Minibinder substitutions against a Psychrobacter AraC family regulator

The target is an AraC family transcriptional regulator from Psychrobacter, possibly a single domain of it.

Target sequence: MQTLTALLFDDFETLDLFGPIEMFGCLPEHYRLQFASLNGGIIHSKHGVAMQTVAVSELAHQTDILLMVGGMVLASKSITDHFCRR

Starting binder: STLRYLRQNGLFNLLGSMSFAEFMRVMELLERLDNGDESAREELRELFRELAEAGRRRVARQMGLSVDDVEADAEAMFDLMTDAYRLYKEKMNQ

Predicted complex (target, then binder):
Amino acid sequence: MQTLTALLFDDFETLDLFGPIEMFGCLPEHYRLQFASLNGGIIHSKHGVAMQTVAVSELAHQTDILLMVGGMVLASKSITDHFCRR
Amino acid sequence: STLRYLRQNGLFNLLGSMSFAEFMRVMELLERLDNGDESAREELRELFRELAEAGRRRVARQMGLSVDDVEADAEAMFDLMTDAYRLYKEKMNQ
Repeated sequence: MQTLTALLFDDFETLDLFGPIEMFGCLPEHYRLQFASLNGGIIHSKHGVAMQTVAVSELAHQTDILLMVGGMVLASKSITDHFCRR
Repeated sequence: STLRYLRQNGLFNLLGSMSFAEFMRVMELLERLDNGDESAREELRELFRELAEAGRRRVARQMGLSVDDVEADAEAMFDLMTDAYRLYKEKMNQ
């Protein structure tokens, strides 16, 4: 079981999220899905789809896979420092 | 430190985001590979190298970071998507 956290930003492209999420969501025995934003709360897609999110700082410690809607993110010191120290 | 913490505790395989068009291209290549077209394997690796670099730049812009401070791992992306697609196809064919 791996935890996939999708990090959302306001006005995200709707299918940029739900394309991958449809595939991973069909595999609940392999992937647990969580939805995050920088500060938590409701995030809307560019087309008004409302998503309830949790602050990414609260989910980071349990995340195995990070999906950044609008960008590819790999493990790096600068990304880690941004979420933990700022 | 969050990513380092996750890696040190065995919690992290990074998947960045693709545009929907890029995701559909990946799915097309994965389907070709699943059907025995081995030429799709190198096409996928090259596509993930391109996606990793483009994603690196997009993330740097979104997070206010220097591009030099964001890493991309095309092989990790390839492995994750290949494994997930195999499991997905097995489930959808039941």

All structures and binding effects here come from computation, not measurement.

The first design carries Leu11Glu, in the binder's second strand, where leucine has no lasting target contact. Predicted binding is stronger than for the starting binder. Glu11 grazes target Lys77, perhaps adding charge attraction, and binder Gly16 gains a backbone hydrogen bond with target Met68. This design becomes the parent.

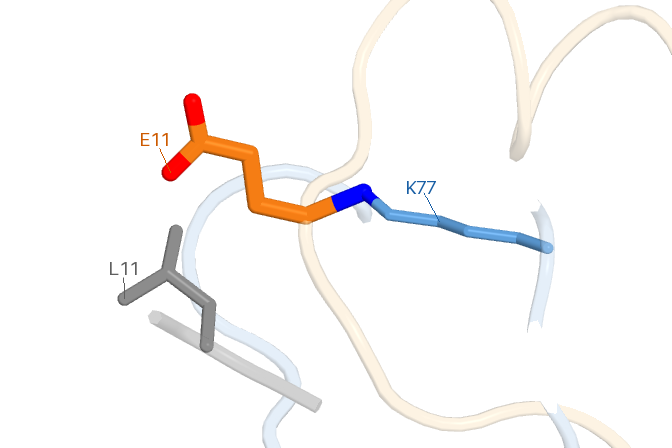
Leu11Glu near target Lys77, with the old side chain gray, the new one orange and target residues blue. In every panel, a dashed line is a polar contact in that particular model; the text goes by what most predictions agree on, which may be fewer bonds.

Phe12Trp enlarges the neighboring residue, which rests against target Thr63, Asp64 and Leu66. The modelled interface is about as good as the parent's. Tryptophan keeps Asp64 and Leu66 but loses Thr63, so the larger ring seems to add nothing here. The parent stays.

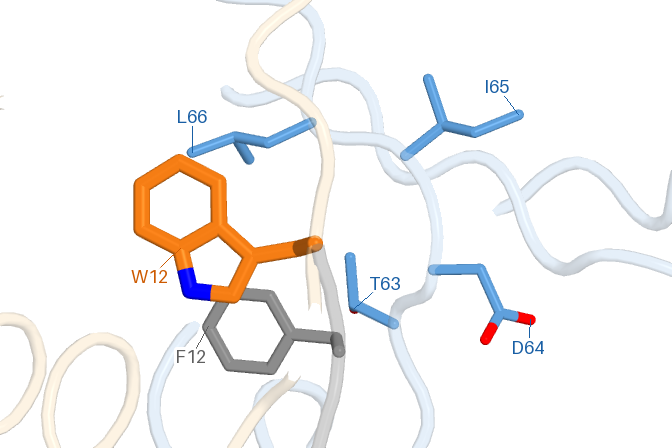
Phe12Trp with target Thr63, Asp64, Ile65 and Leu66.

Ala84Ser changes a third-helix residue lying against target Phe24 and Tyr31. Here the substitution lowers predicted binding sharply. Serine touches Met23 and Phe24 and hydrogen bonds to Tyr31, and the binder shifts. That bond probably does not repay placing a hydroxyl in a hydrophobic patch.

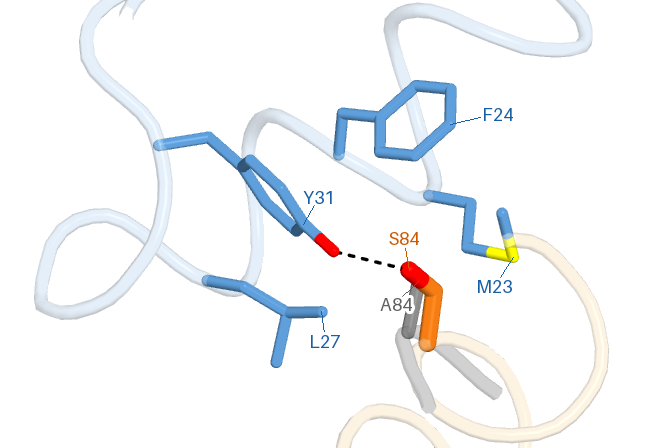
Ala84Ser with target Met23, Phe24, Leu27 and Tyr31.

Ala84Phe puts a ring at the same site, beside target Phe24 and Tyr31. Against the parent, it is computed to be weaker. The ring also reaches Met23 and Leu27, but the binder moves and its Asn13 loses a backbone hydrogen bond with target Asp64. The site appears to need something small as well as nonpolar.

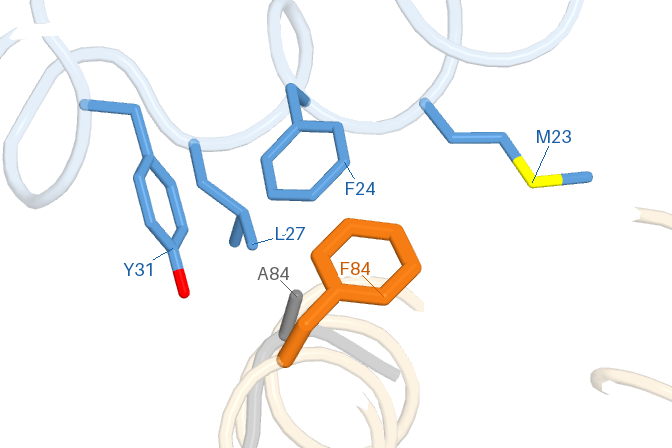
Ala84Phe with target Met23, Phe24, Leu27 and Tyr31.

The binder's first strand is altered by Tyr5Leu, removing a ring that touches target Ser57. Its predicted grip stays about as it was. The pose shifts and leucine finds no regular partner, suggesting that the Ser57 contact contributes little. The parent keeps tyrosine.

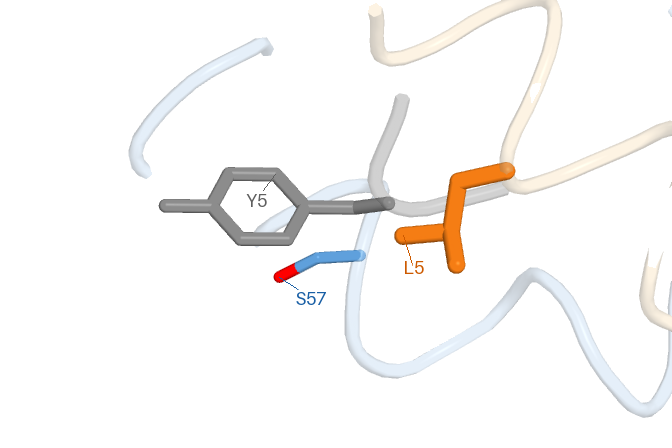
Tyr5Leu near target Ser57.

Tyr88Arg replaces a third-helix ring lying on target Met23 and Cys26. In this variant, predicted binding is weaker than in the parent. Arginine keeps both contacts and adds Leu27 in a shifted pose, but a flexible, charged side chain probably suits this nonpolar surface less well.

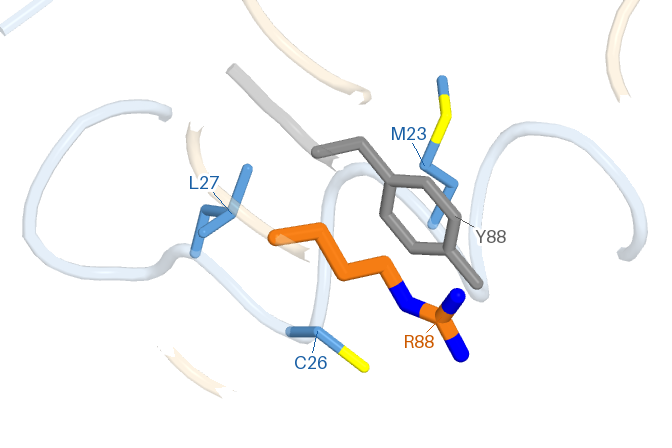
Tyr88Arg with target Met23, Cys26 and Leu27.

Leu80Phe enlarges a third-helix residue that meets target Ile65. The modelled interface is worse than the parent's. Phenylalanine adds target Phe24 and Tyr31, while binder Met81 and Ala84 both lose Phe24 and the Gly16 backbone bond disappears. The ring seems to gain its contacts at its neighbors' expense.

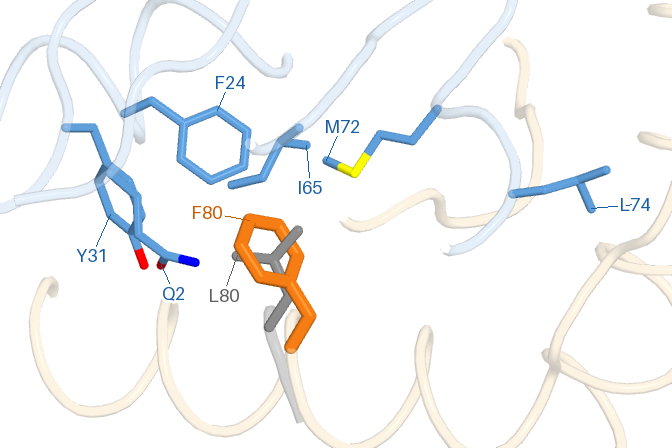
Leu80Phe with target Gln2, Phe24, Tyr31, Ile65, Met72 and Leu74.

Leu15Ile/Leu87Arg changes a second-strand leucine that brushes target Leu66 and Met72, and a third-helix leucine against target Leu27 and His30. Together they lower predicted binding. The binder shifts, Ile15 meets target Phe24, Ile65 and Leu67, and Arg87 keeps the old partners. Charge beside Leu27 may be costly, but the two effects cannot be separated.

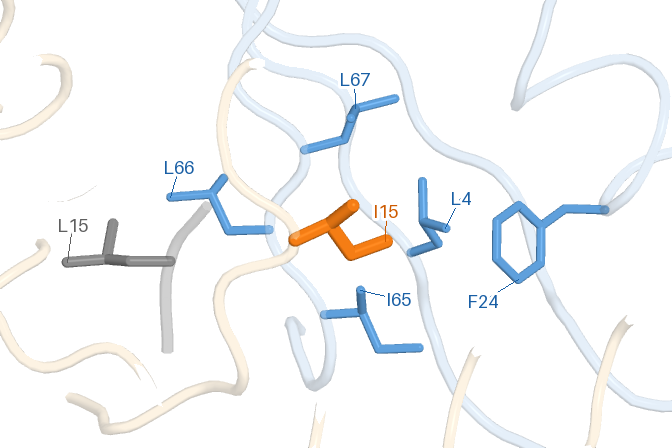
Leu15Ile with target Leu4, Phe24, Ile65, Leu66 and Leu67.

Leu14Arg replaces a second-strand residue in light contact with target Val73 and Leu74. Compared with the parent, the prediction is weaker binding. Arginine lies against target Ile65 in a changed pose, and the backbone bond from binder Asn13 to target Asp64 is lost. These hydrophobic surroundings may accommodate a charge poorly.

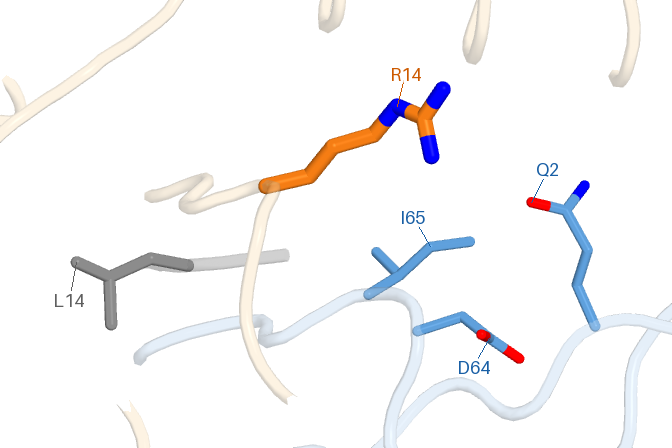
Leu14Arg with target Gln2, Asp64 and Ile65.

The second helix is altered by Gln62Glu, where glutamine leans on target Phe9. The modelled grip loosens. As the binder moves, glutamate settles against target Met68 and Val73, neither of which can compensate its charge, a plausible reason for the loss.

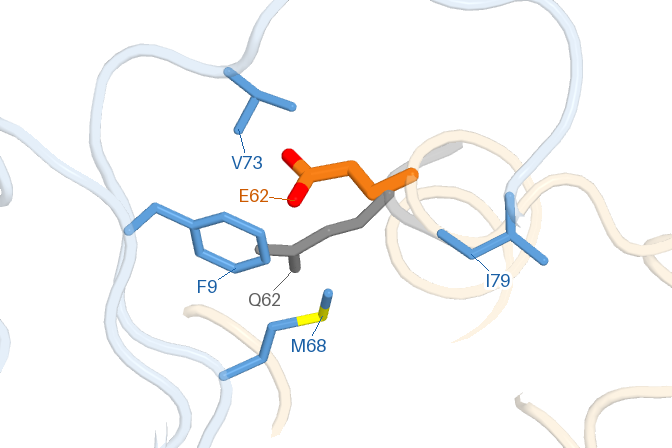
Gln62Glu with target Phe9, Met68, Val73 and Ile79.

Ser19Gly removes a loop side chain that skims target Asp16. In this variant, predicted binding is stronger than in the parent. Gly19 lightly contacts Asp16 and Gly71, and the pose changes: binder Leu3 reaches target Met68 and Met72, and binder Glu11 forms a backbone hydrogen bond with target Lys77, while some earlier strand contacts go. Glycine's flexibility may permit this reseating. This design is the new parent.

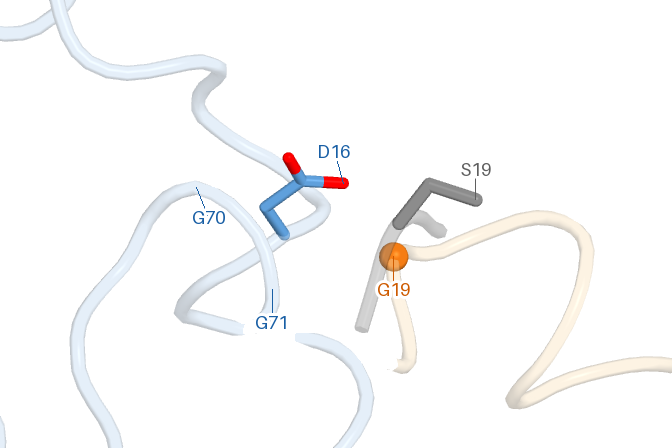
Ser19Gly with target Asp16, Gly70 and Gly71.

Phe23Leu shrinks a first-helix residue covering target Gly19, Pro20 and Met23. The computed interface is worse than the parent's. Leucine touches the same residues, so the contacts alone do not explain the drop. A broad ring may simply cover this patch better.

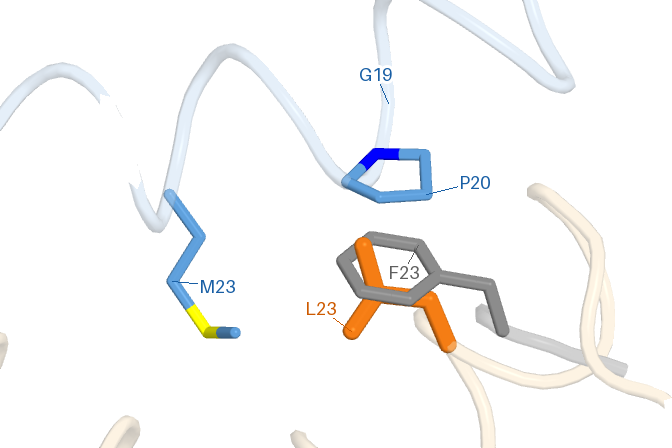
Phe23Leu with target Gly19, Pro20 and Met23.

Thr2Asp/Ser17Leu changes a first-strand threonine against target Leu7 and Leu38, and a second-strand serine just reaching target Gly71 and Met72. The pair lowers predicted binding greatly. Asp2 has no lasting contact, Leu17 only skims target Met68 and Gly70 through Met72, and the shifted binder loses the Leu3 and Glu11 contacts gained with Ser19Gly. Either substitution could be responsible.

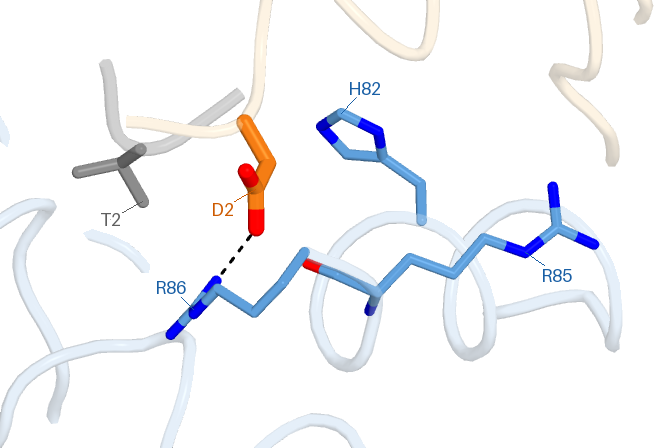
Thr2Asp with target His82, Arg85 and Arg86.

Leu80Gln/Ala84Asp makes two third-helix residues polar. In the parent, Leu80 meets target Phe24, Ile65 and Phe83, and Ala84 meets target Met23, Phe24 and Tyr31. The pair is predicted to be far weaker than the parent. The binder cannot be placed reliably, so new contacts are unknown. Burying an amide and a charge in this hydrophobic patch is probably costly, though neither is tested alone.

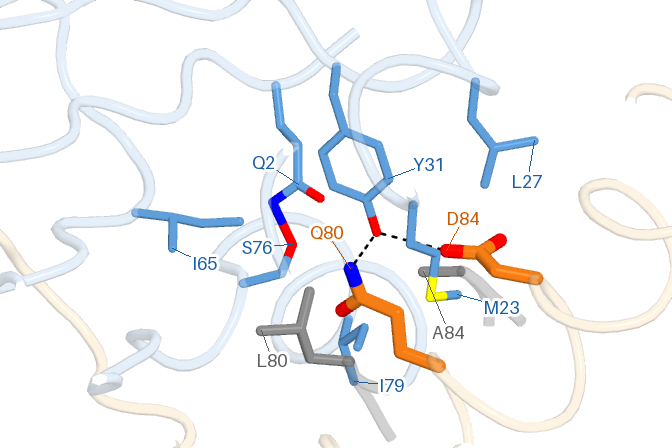
Leu80Gln/Ala84Asp with target Gln2, Met23, Leu27, Tyr31, Ile65, Ser76 and Ile79.

The binder is next altered by Arg4Trp/Phe12Trp. First-strand Arg4 has no regular target partner, while Phe12 now touches target Thr63, Leu74, Ala75 and Ser76. The predicted grip tightens. In a new pose, Trp4 lies against target Pro20, Phe24 and Leu67, Trp12 against target Thr63, Asp64, Leu66 and Ile79, and binder Thr2 reaches target Leu67 and Val69. Trp4 plausibly helps by covering hydrophobic surface, but Phe12Trp alone was neutral only in an earlier parent, so the credit stays shared. Both are carried forward.

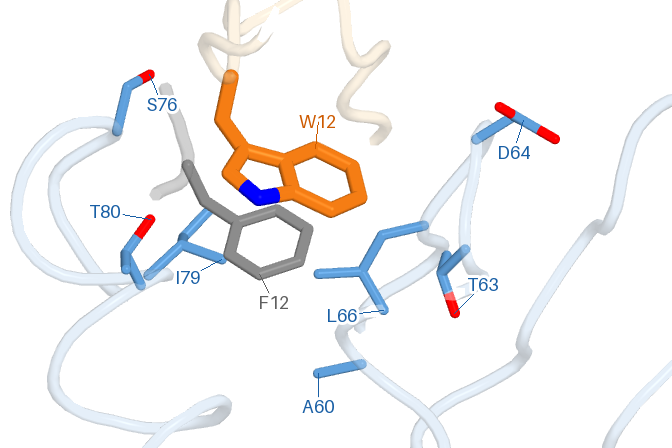
Phe12Trp with target Ala60, Thr63, Asp64, Leu66, Ser76, Ile79 and Thr80.

Tyr88Phe removes the hydroxyl from the ring on target Met23 and Cys26. In this variant, predicted binding is about as strong as in the parent. Both contacts persist, which together with Tyr88Arg suggests that the ring matters and the hydroxyl does not. The parent is unchanged.

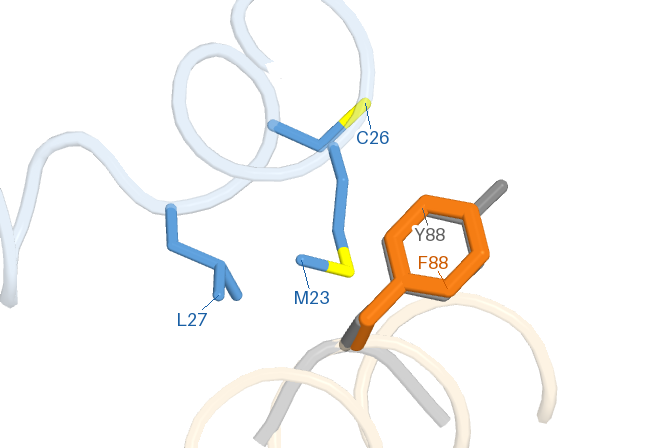
Tyr88Phe with target Met23, Cys26 and Leu27.

Leu3Thr/Met92Leu changes first-strand Leu3, which touches target Val73 and bonds to the backbone of target Met68, and third-helix Met92, which touches target Cys26. The modelled interface roughly equals the parent's. Thr3 keeps both interactions, while Leu92 loses Cys26. Elsewhere, new hydrogen bonds may offset lost packing. The pair is not adopted.

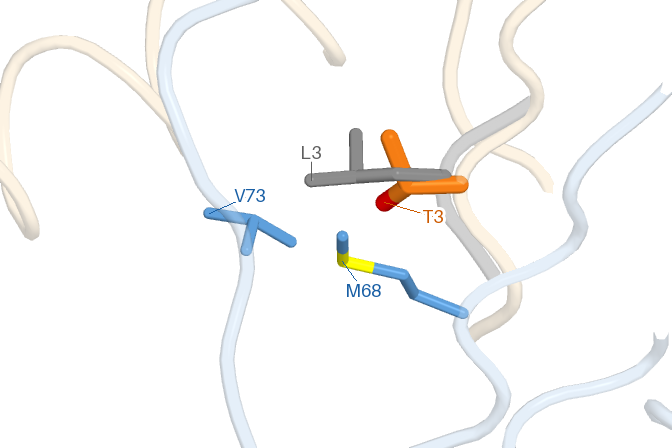
Leu3Thr with target Met68 and Val73.

The best design carries Arg4Trp/Leu11Glu/Phe12Trp/Ser19Gly. It is predicted to bind far better than the starting binder, with a confidently modelled interface.

Final binder: STLWYLRQNGEWNLLGSMGFAEFMRVMELLERLDNGDESAREELRELFRELAEAGRRRVARQMGLSVDDVEADAEAMFDLMTDAYRLYKEKMNQ

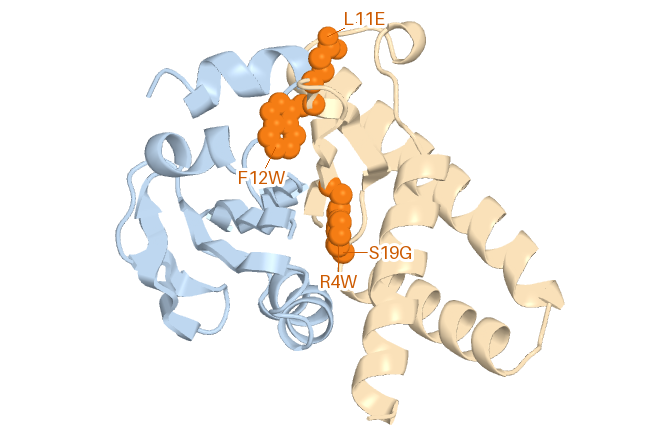
The final complex, with the target pale blue, the binder pale orange and side chains that differ from the start as orange spheres.

The predictions favor a binder that pairs a strand with the target and covers the adjoining hydrophobic surface. Binder residues 1, 3, 5 and 7 make backbone hydrogen bonds with target Gly70, Met68, Leu66 and Asp64, respectively. Tryptophans at binder positions 4 and 12, favored as a pair, cover target Pro20, Phe24 and Leu67 and the surface around Leu66 and Ile79. Glutamate at 11 and glycine at 19 are also favored, although neither contacts the target steadily in the final model.

On the binder's helices, the predictions favor aromatic rings at 23, over target Gly19, Pro20 and Met23, and at 88, over target Met23 and Cys26, where tyrosine and phenylalanine serve alike. Position 80 does best with leucine beside target Ile65, and 84 with alanine against target Met23, Phe24 and Tyr31. Binder Phe20, against target Leu15 and Gly19, and Lys91, in a salt bridge with target Glu29, also contribute contacts but are untested. The predictions disfavor bulky rings at 80 or 84, polarity at 84, arginine at 14 or 88, and glutamate at 62. Extra contacts alone are a poor guide, since several side chains that touch more of the target give weaker predicted binding.